Reshaping a nanobody against a DUF3006 protein

Our target is a DUF3006 domain-containing protein from Bacillota, or possibly one domain of it.

Here is its sequence: MAISERQAMVIDRIVDGVWAVLLSGDGQKQLTVPVEKLPAGSREGMWLQVRLEDGRLVEAELDLEKTEEVKARIQLKRARLLERMQRREGGT

And here is the starting nanobody: QVQLVESGGGLVQAGGSLRLSCAASGFKSRNRGMAWYRQAPGKEREWVAAIHMIEDFTKYADSVKGRFTISRDNAKNTVYLQMNSLKPEDTAVYYCYVLSFGEYWGQGTQVTVSA

Modelled complex:
């Protein structure tokens, strides 16, 4: 009995409304899949939970929680960088 | 190293048929999309037909539906475009396109349809 695991992948880009390029979190895995095989509402930057069987995409679900978590992490990093730059320029 | 080899273009009378081939080599994974685009003189390159090398998926531009058929031979890593009922407006350079992680373009093959 084969055990297939779900994995998190992000929609890196959508090409011509036809193709989606998906990447794993560590960037080591990539897939190109038809956009129509993805859940409704899929957009660039959204995270999916996917499962493959024999290289076919058999499950794909939007992971809205992870999508928002990653967005928040990016925003925090940007804010910390801006604060460091302003402290260096403005010094008190 | 990636290579795309296109063939099958030529001159044909309206109502005729041509079959284009694109042999793709140097890709590690068959999990990729392939497509044909075309560009007529003075016009923007337009998408014509698409196929996935693993998924059961094909898609056609409205202008070619019912006349063109895209197919694949995975043992040869080759995609075909059967073009039937050709019209003068199908005259263009036809480009093979591969989407894996990156985008790859063939050099193009000329299709000329005379009235």
């Amino acid at each position: 009995m084969a055990i297939s695991e779900r994995q998190a992948m992000v929609i890196d880009r959508i090409v011509d409304g036809v193709w989606a390029v998906l990447l794993s979190g560590d960037g080591q895995k990539q897939l190109t899949v038809p956009v129509e095989k993805l859940p409704a509402g899929s957009r660039e930057g959204m995270w999916l939970q996917v499962r493959l069987e024999d290289g076919r995409l058999v499950e794909a679900e939007l992971d809205l929680e992870k999508t928002e978590e990653v967005k928040a992490r990016i925003q925090l990093k940007r804010a910390r960088l801006l604060e460091r730059m302003q402290r260096r320029e403005g010094g008190t | 190293q990636v290579q795309l080899v296109e063939s099958g273009g030529g001159l044909v009378q309206a109502g005729g048929s041509l079959r284009l081939s694109c042999a793709a080599s140097g890709f590690k994974s068959r999990n990729r999309g392939m497509a044909w685009y075309r560009q007529a003189p003075g016009k923007e390159r337009e998408w014509v037909a698409a196929i996935h090398m693993i998924e059961d998926f094909t898609k056609y531009a409205d202008s070619v539906k019912g006349r063109f058929t895209i197919s694949r031979d995975n043992a040869k890593n080759t995609v075909y475009l059967q073009m039937n009922s050709l019209k003068p407006e199908d005259t263009a350079v036809y480009y093979c396109y591969v989407l894996s992680f990156g985008e790859y373009w063939g050099q193009g093959t000329q299709v000329t349809v005379s009235a």

The site is mostly strand surface. The target offers nonpolar side chains at V15, V18, W19, V21 and P34, backbone hydrogen bonds around T32, and charges at R13, D16, E36, K37 and R56. The nanobody meets it with all three CDR loops and some framework. We number residues sequentially along each chain, without an antibody scheme.

Every structure and change in binding here is computed, and none is measured. Each candidate adds binder substitutions to the best design so far and is compared with it.

We begin in CDR2 with I54→L/E55→L/F57→Y, whose predicted affinity trails that of the starting design. Binder positions 54 and 55 keep their side-chain contacts but lose hydrogen bonds to the target's R56 and L57. The tyrosine gives up target V18, and binder N31 and H52 lose contacts too. A new salt bridge from binder K59 to target E36 apparently does not compensate.

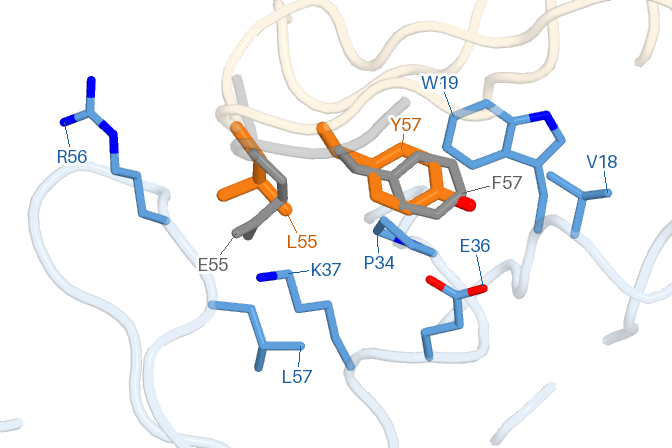
F57→Y and E55→L near target V18, P34, E36 and R56, with old side chains gray, new ones orange and target residues blue. In every panel, a dashed line is a polar contact in that particular model; the text follows the consensus of the predictions, so the two can differ.

For I51→L/I54→T/S100→G, the computed call is a loss. No reliable pose emerges, so we can only reason from the old contacts. Threonine offers less nonpolar surface to the target's R56, and glycine may loosen the CDR3 backbone that bonds to its T32.

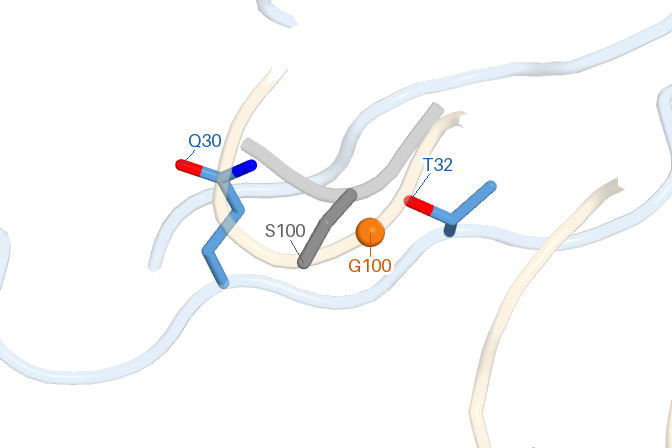
S100→G beside target Q30 and T32.

At a first look, E55→L/F101→G seems neutral for predicted binding. The leucine only grazes the target where glutamate lay against P34 and R56. Glycine keeps the backbone bond to target R13 and adds one to Q30, while binder N31 and S100 lose bonds to target T32. The phenyl ring at 101 looks dispensable.

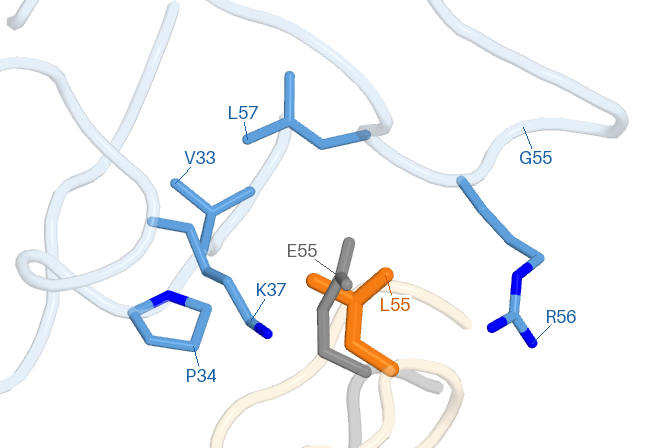
E55→L among target V33, P34, R56 and L57.

According to the model, I54→L/L99→Q/F101→G probably enhances recognition of the target. Binder L54 keeps its hold on target R56 and also reaches G55. In CDR3, Q99 stays against target W19, V21 and T32 but leaves V15, while G101 bonds to R13 and T32, the latter in place of binder S100. Binder N31 now pairs backbone to backbone with target T32, and binder K59 bridges to E36. Glycine's flexibility may help the loop settle, though we cannot apportion credit. We carry all three substitutions forward.

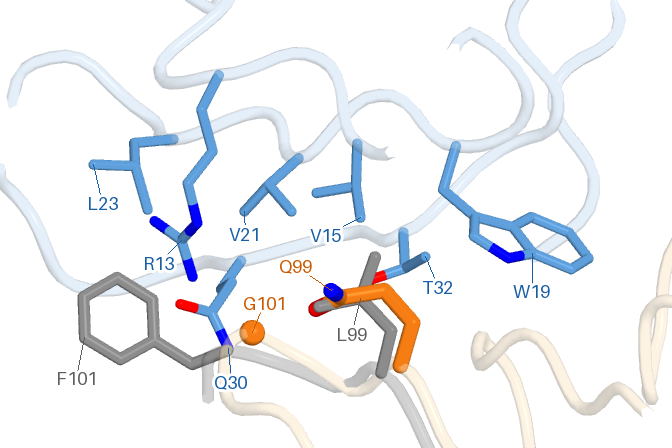
L99→Q and F101→G facing target R13, V15, W19, V21 and T32.

With E55→Q/F57→R/G101→W, predicted affinity falls steeply. The complex cannot be placed with confidence. Arginine puts a charge where an aromatic ring covered the target's V18, W19 and P34, and tryptophan may crowd the backbone bonds at 101.

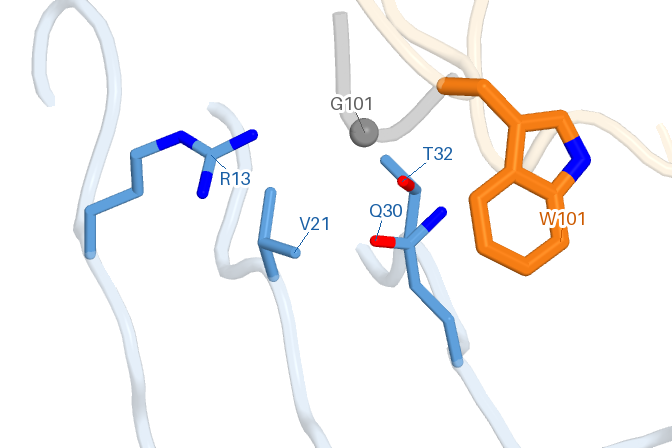
G101→W, laid onto the earlier design's pose, near target R13, Q30 and T32.

The affinity computed for G33→D/F57→L lies far below that of the best design so far. There is no dependable pose. Aspartate adds bulk and charge where a CDR1 glycine skimmed target W19 and T32, and leucine lacks the flat face of the ring at 57. Either could be responsible.

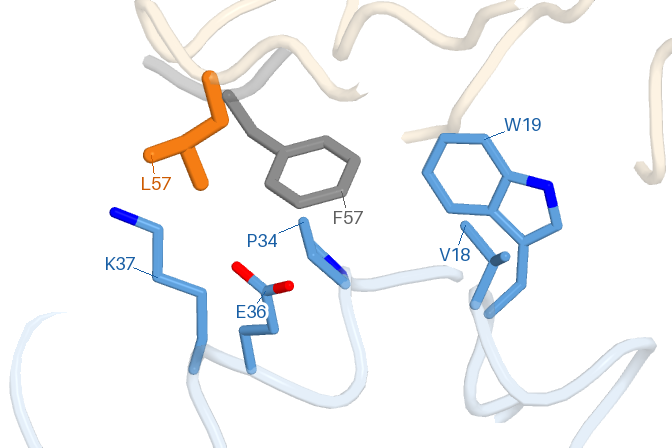
F57→L, laid onto the earlier design's pose, near target V18, W19, P34 and E36.

The model's call on N31→Q/G33→F/I51→M is a large loss. Again the binding geometry is uncertain. The longer glutamine may miss the bond that binder N31 makes to the backbone of target G55, and a phenyl ring may not fit where glycine sat beside target W19.

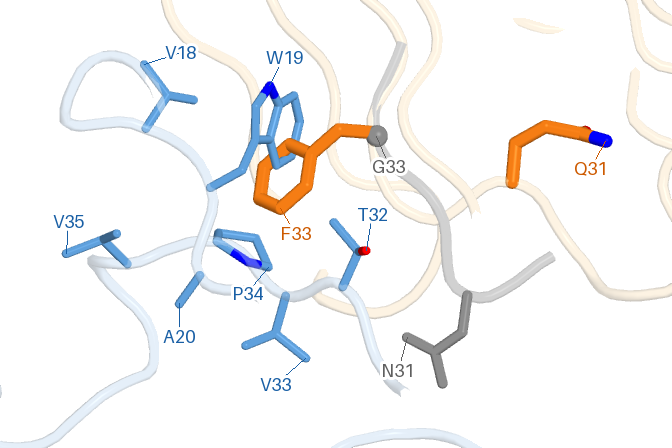
N31→Q and G33→F, laid onto the earlier design's pose, near target W19, T32 and P34.

On a quick reading, L54→W/F57→A seems to hurt predicted binding badly. We get no trustworthy structure, but alanine would leave much of the target's patch around W19 and P34 uncovered, and tryptophan may be too bulky beside its G55 and R56.

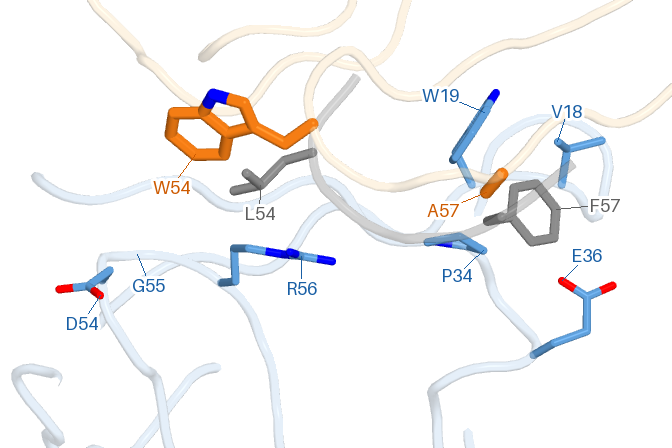
F57→A and L54→W with target W19, P34, G55 and R56.

The prediction for F57→Y/Q99→K is that it probably impairs recognition severely. The model finds no convincing arrangement. Tyrosine retains the aromatic ring, whereas lysine brings a full charge against target W19 and V21. That makes lysine a plausible suspect, though it is not tested alone.

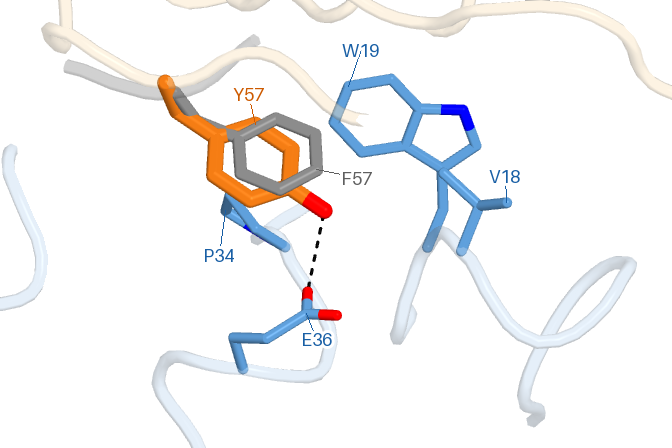
F57→Y near target V18, W19, P34 and E36.

When the binder takes E55→L/Y97→K, its modelled affinity rises. Binder Y97 only brushed target V15 and W19, but lysine forms a salt bridge with D16. Binder L55 trades the hydrogen bond to target L57 and contact with P34 for nonpolar contact with V33, still touching R56. Binder Q99 reaches target V15, S100 shifts its backbone bond from target Q30 to T32, and L54 leaves target G55. Since E55→L also appears in candidates that fail to improve, the new charge pair is an attractive explanation, though not an isolated one. Both substitutions stay.

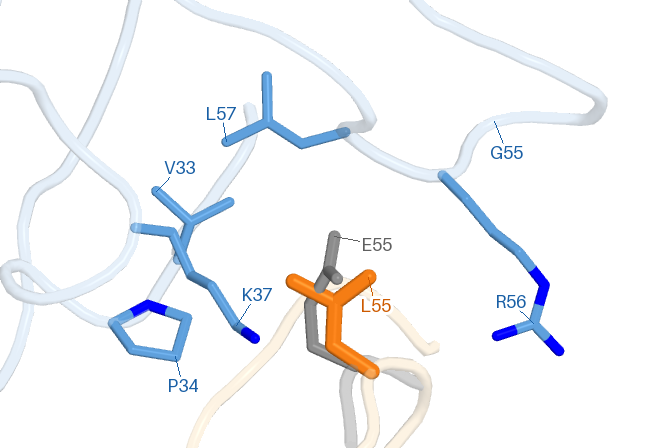
E55→L beside target V33, P34, R56 and L57.

For L55→Q/S100→L/E103→D, predicted affinity falls short of the best design so far. Glutamine lies against target P34 and L57 instead of V33 and R56. The backbone bond at binder 100 moves from target T32 to Q30, and binder D103 hardly reaches target V15. The displaced contacts may have been worth more than their replacements.

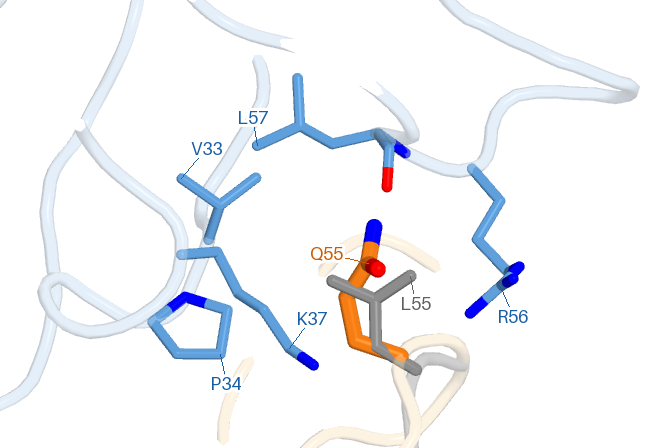
L55→Q among target V33, P34, R56 and L57.

The computed verdict on G33→F/I51→V/K59→R is a heavy loss. No pose is secure. Arginine could in principle keep the salt bridge to target E36, and valine is a modest change, so suspicion falls on filling the space at binder G33.

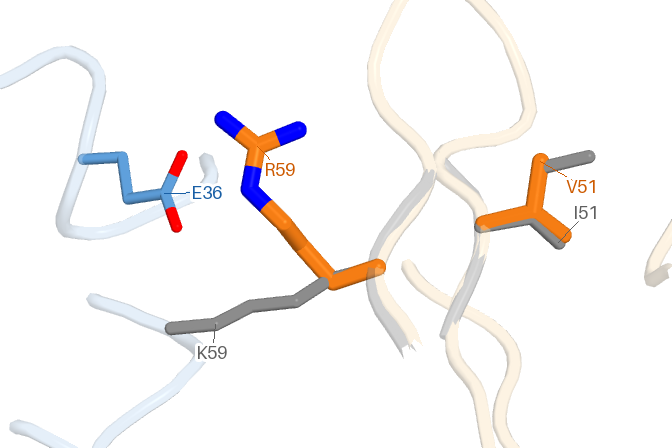
K59→R and I51→V, laid onto the earlier design's pose, with target E36.

At first sight, N31→T/K97→H/Q99→S seems very damaging to predicted binding. Threonine loses the hydrogen bonds to target T32 and G55, and histidine loses the salt bridge to D16. Serine bonds to target T32 but gives up V15, while binder F57 and S100 also lose contacts. Binder E103 gains a salt bridge to target R13 and touches V15, apparently too little to make up the difference.

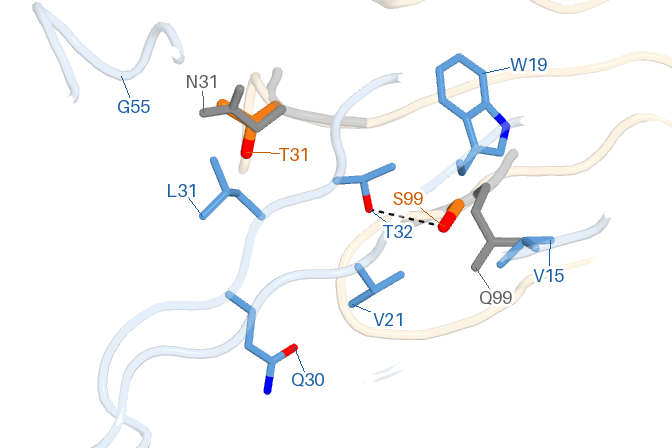
Q99→S and N31→T near target V15, W19, T32 and G55.

In the model, R32→L/H52→L/L54→D probably weakens recognition greatly. The pose is unresolved. Binder H52 both rests on target W19 and P34 and bonds to the backbone of T32, and a leucine side chain cannot make that bond. Aspartate at 54 also removes nonpolar surface from beside target R56.

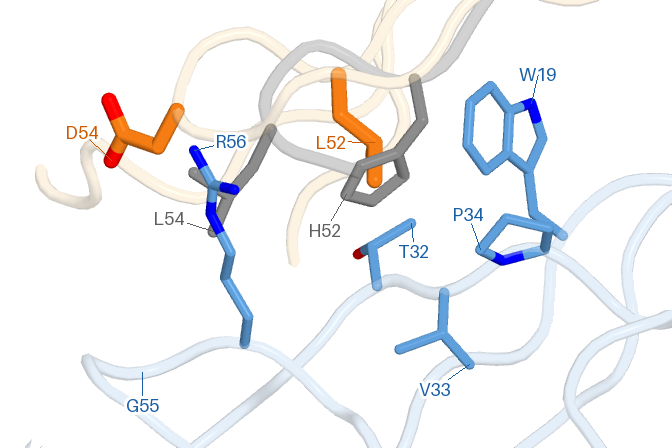
H52→L and L54→D with target W19, T32, P34 and R56.

With R30→N/D56→R, predicted affinity holds about steady. Binder position 30 has no lasting target contact before or after. The new arginine at 56 bonds to target K37 through its backbone, where aspartate made only slight contact. Both side chains seem peripheral, and we keep neither substitution.

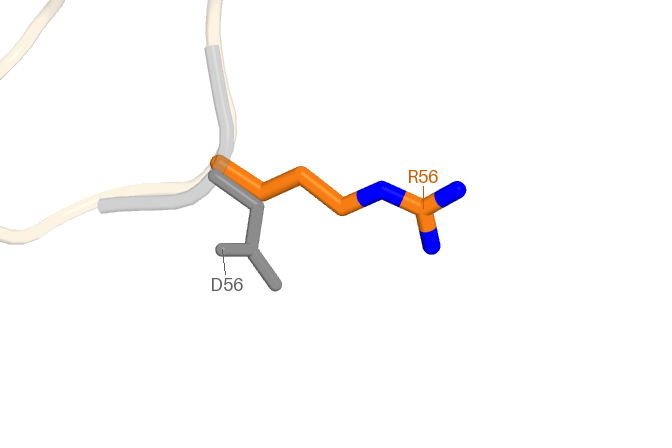
D56→R, with no target residue close enough to be drawn.

The affinity expected from M34→R/I51→S/S100→G is far lower than that of the best design so far. No credible pose results. Binder M34 and I51 scarcely touch target W19, so their contacts explain little. These positions usually face into a nanobody's fold, and polar replacements may unsettle the loops.

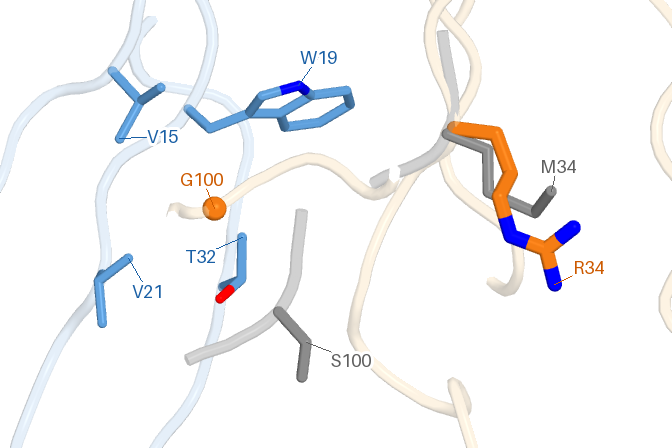
S100→G and M34→R, laid onto the earlier design's pose, near target V15, W19 and T32.

For L54→P/D56→I/K59→P, the predicted call is a major loss. The model cannot settle on a complex. Proline restricts the backbone and has no amide hydrogen, which could disturb the bond from binder 54 to target R56. At 59, it removes the charge that pairs with target E36.

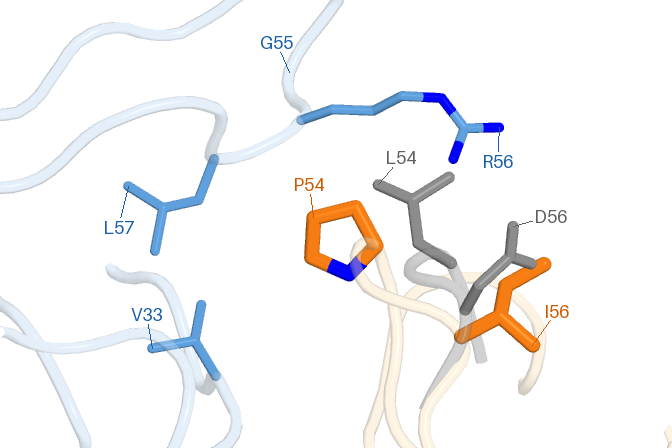
L54→P and D56→I near target V33, G55, R56 and L57.

On a quick assessment, R32→Y/A35→G/F57→Y seems to help predicted binding. Binder Y57 keeps target W19, P34 and E36, and exchanges V18 for K37. Binder Y32 is as marginal as the arginine was, and G35 makes no stable contact. Binder G101 gains a backbone bond to target Q30, while Q99 leaves T32. These small shifts do not clearly explain the gain, and F57→Y also appears in losing candidates, so it may depend on its neighbors. We keep all three.

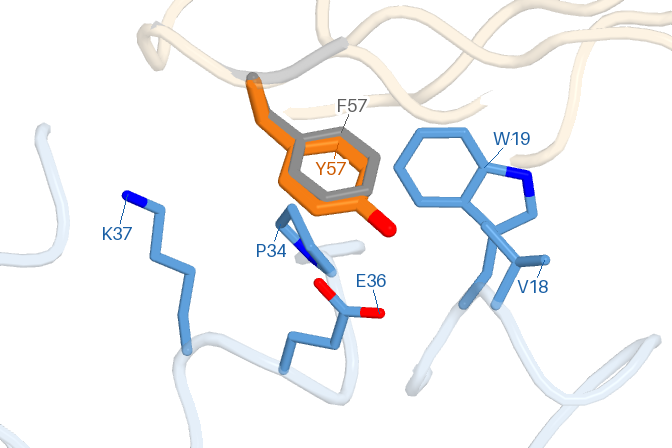
F57→Y against target V18, W19, P34, E36 and K37.

That gives us the overall best design, R32→Y/A35→G/I54→L/E55→L/F57→Y/Y97→K/L99→Q/F101→G. Its predicted binding is far better than the start's, with moderate confidence in the modelled interface.

Here is its sequence: QVQLVESGGGLVQAGGSLRLSCAASGFKSRNYGMGWYRQAPGKEREWVAAIHMLLDYTKYADSVKGRFTISRDNAKNTVYLQMNSLKPEDTAVYYCKVQSGGEYWGQGTQVTVSA

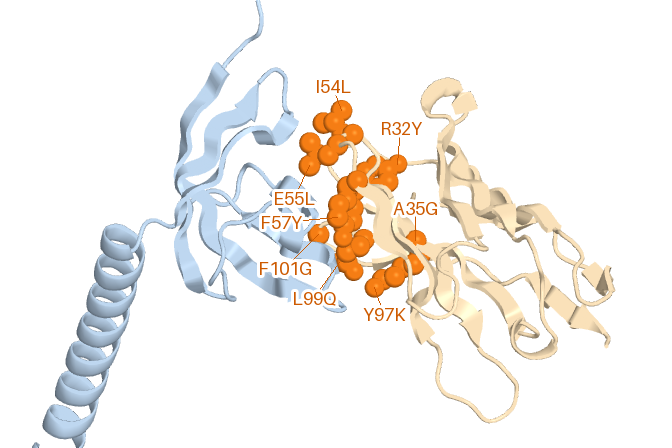
The whole final complex, with the target pale blue, the binder pale orange and side chains that differ from the start as orange spheres.

So what does this target want? The predictions favor covering its W19 and P34 with binder H52 and an aromatic ring at 57, supported by A50 and an uncharged residue such as glutamine at 99. Binder W47 covers target V18, and leucines at 54 and 55 suit the surface around target R56. Around this center, they favor lysines at binder 97 and 59, paired with target D16 and E36, with binder Y37 also bonding to D16. Hydrogen bonds complete the fit: binder N31, H52 and S100 engage target T32, and a glycine at 101 reaches target R13 and Q30 through its backbone.

The predictions argue against enlarging binder G33, removing the ring at 57, adding charge against target W19, putting prolines at 54 and 59, or making 34 and 51 polar. Because the substitutions always come in groups, each of these preferences is an inference, and the strongest support belongs to the combination as a whole.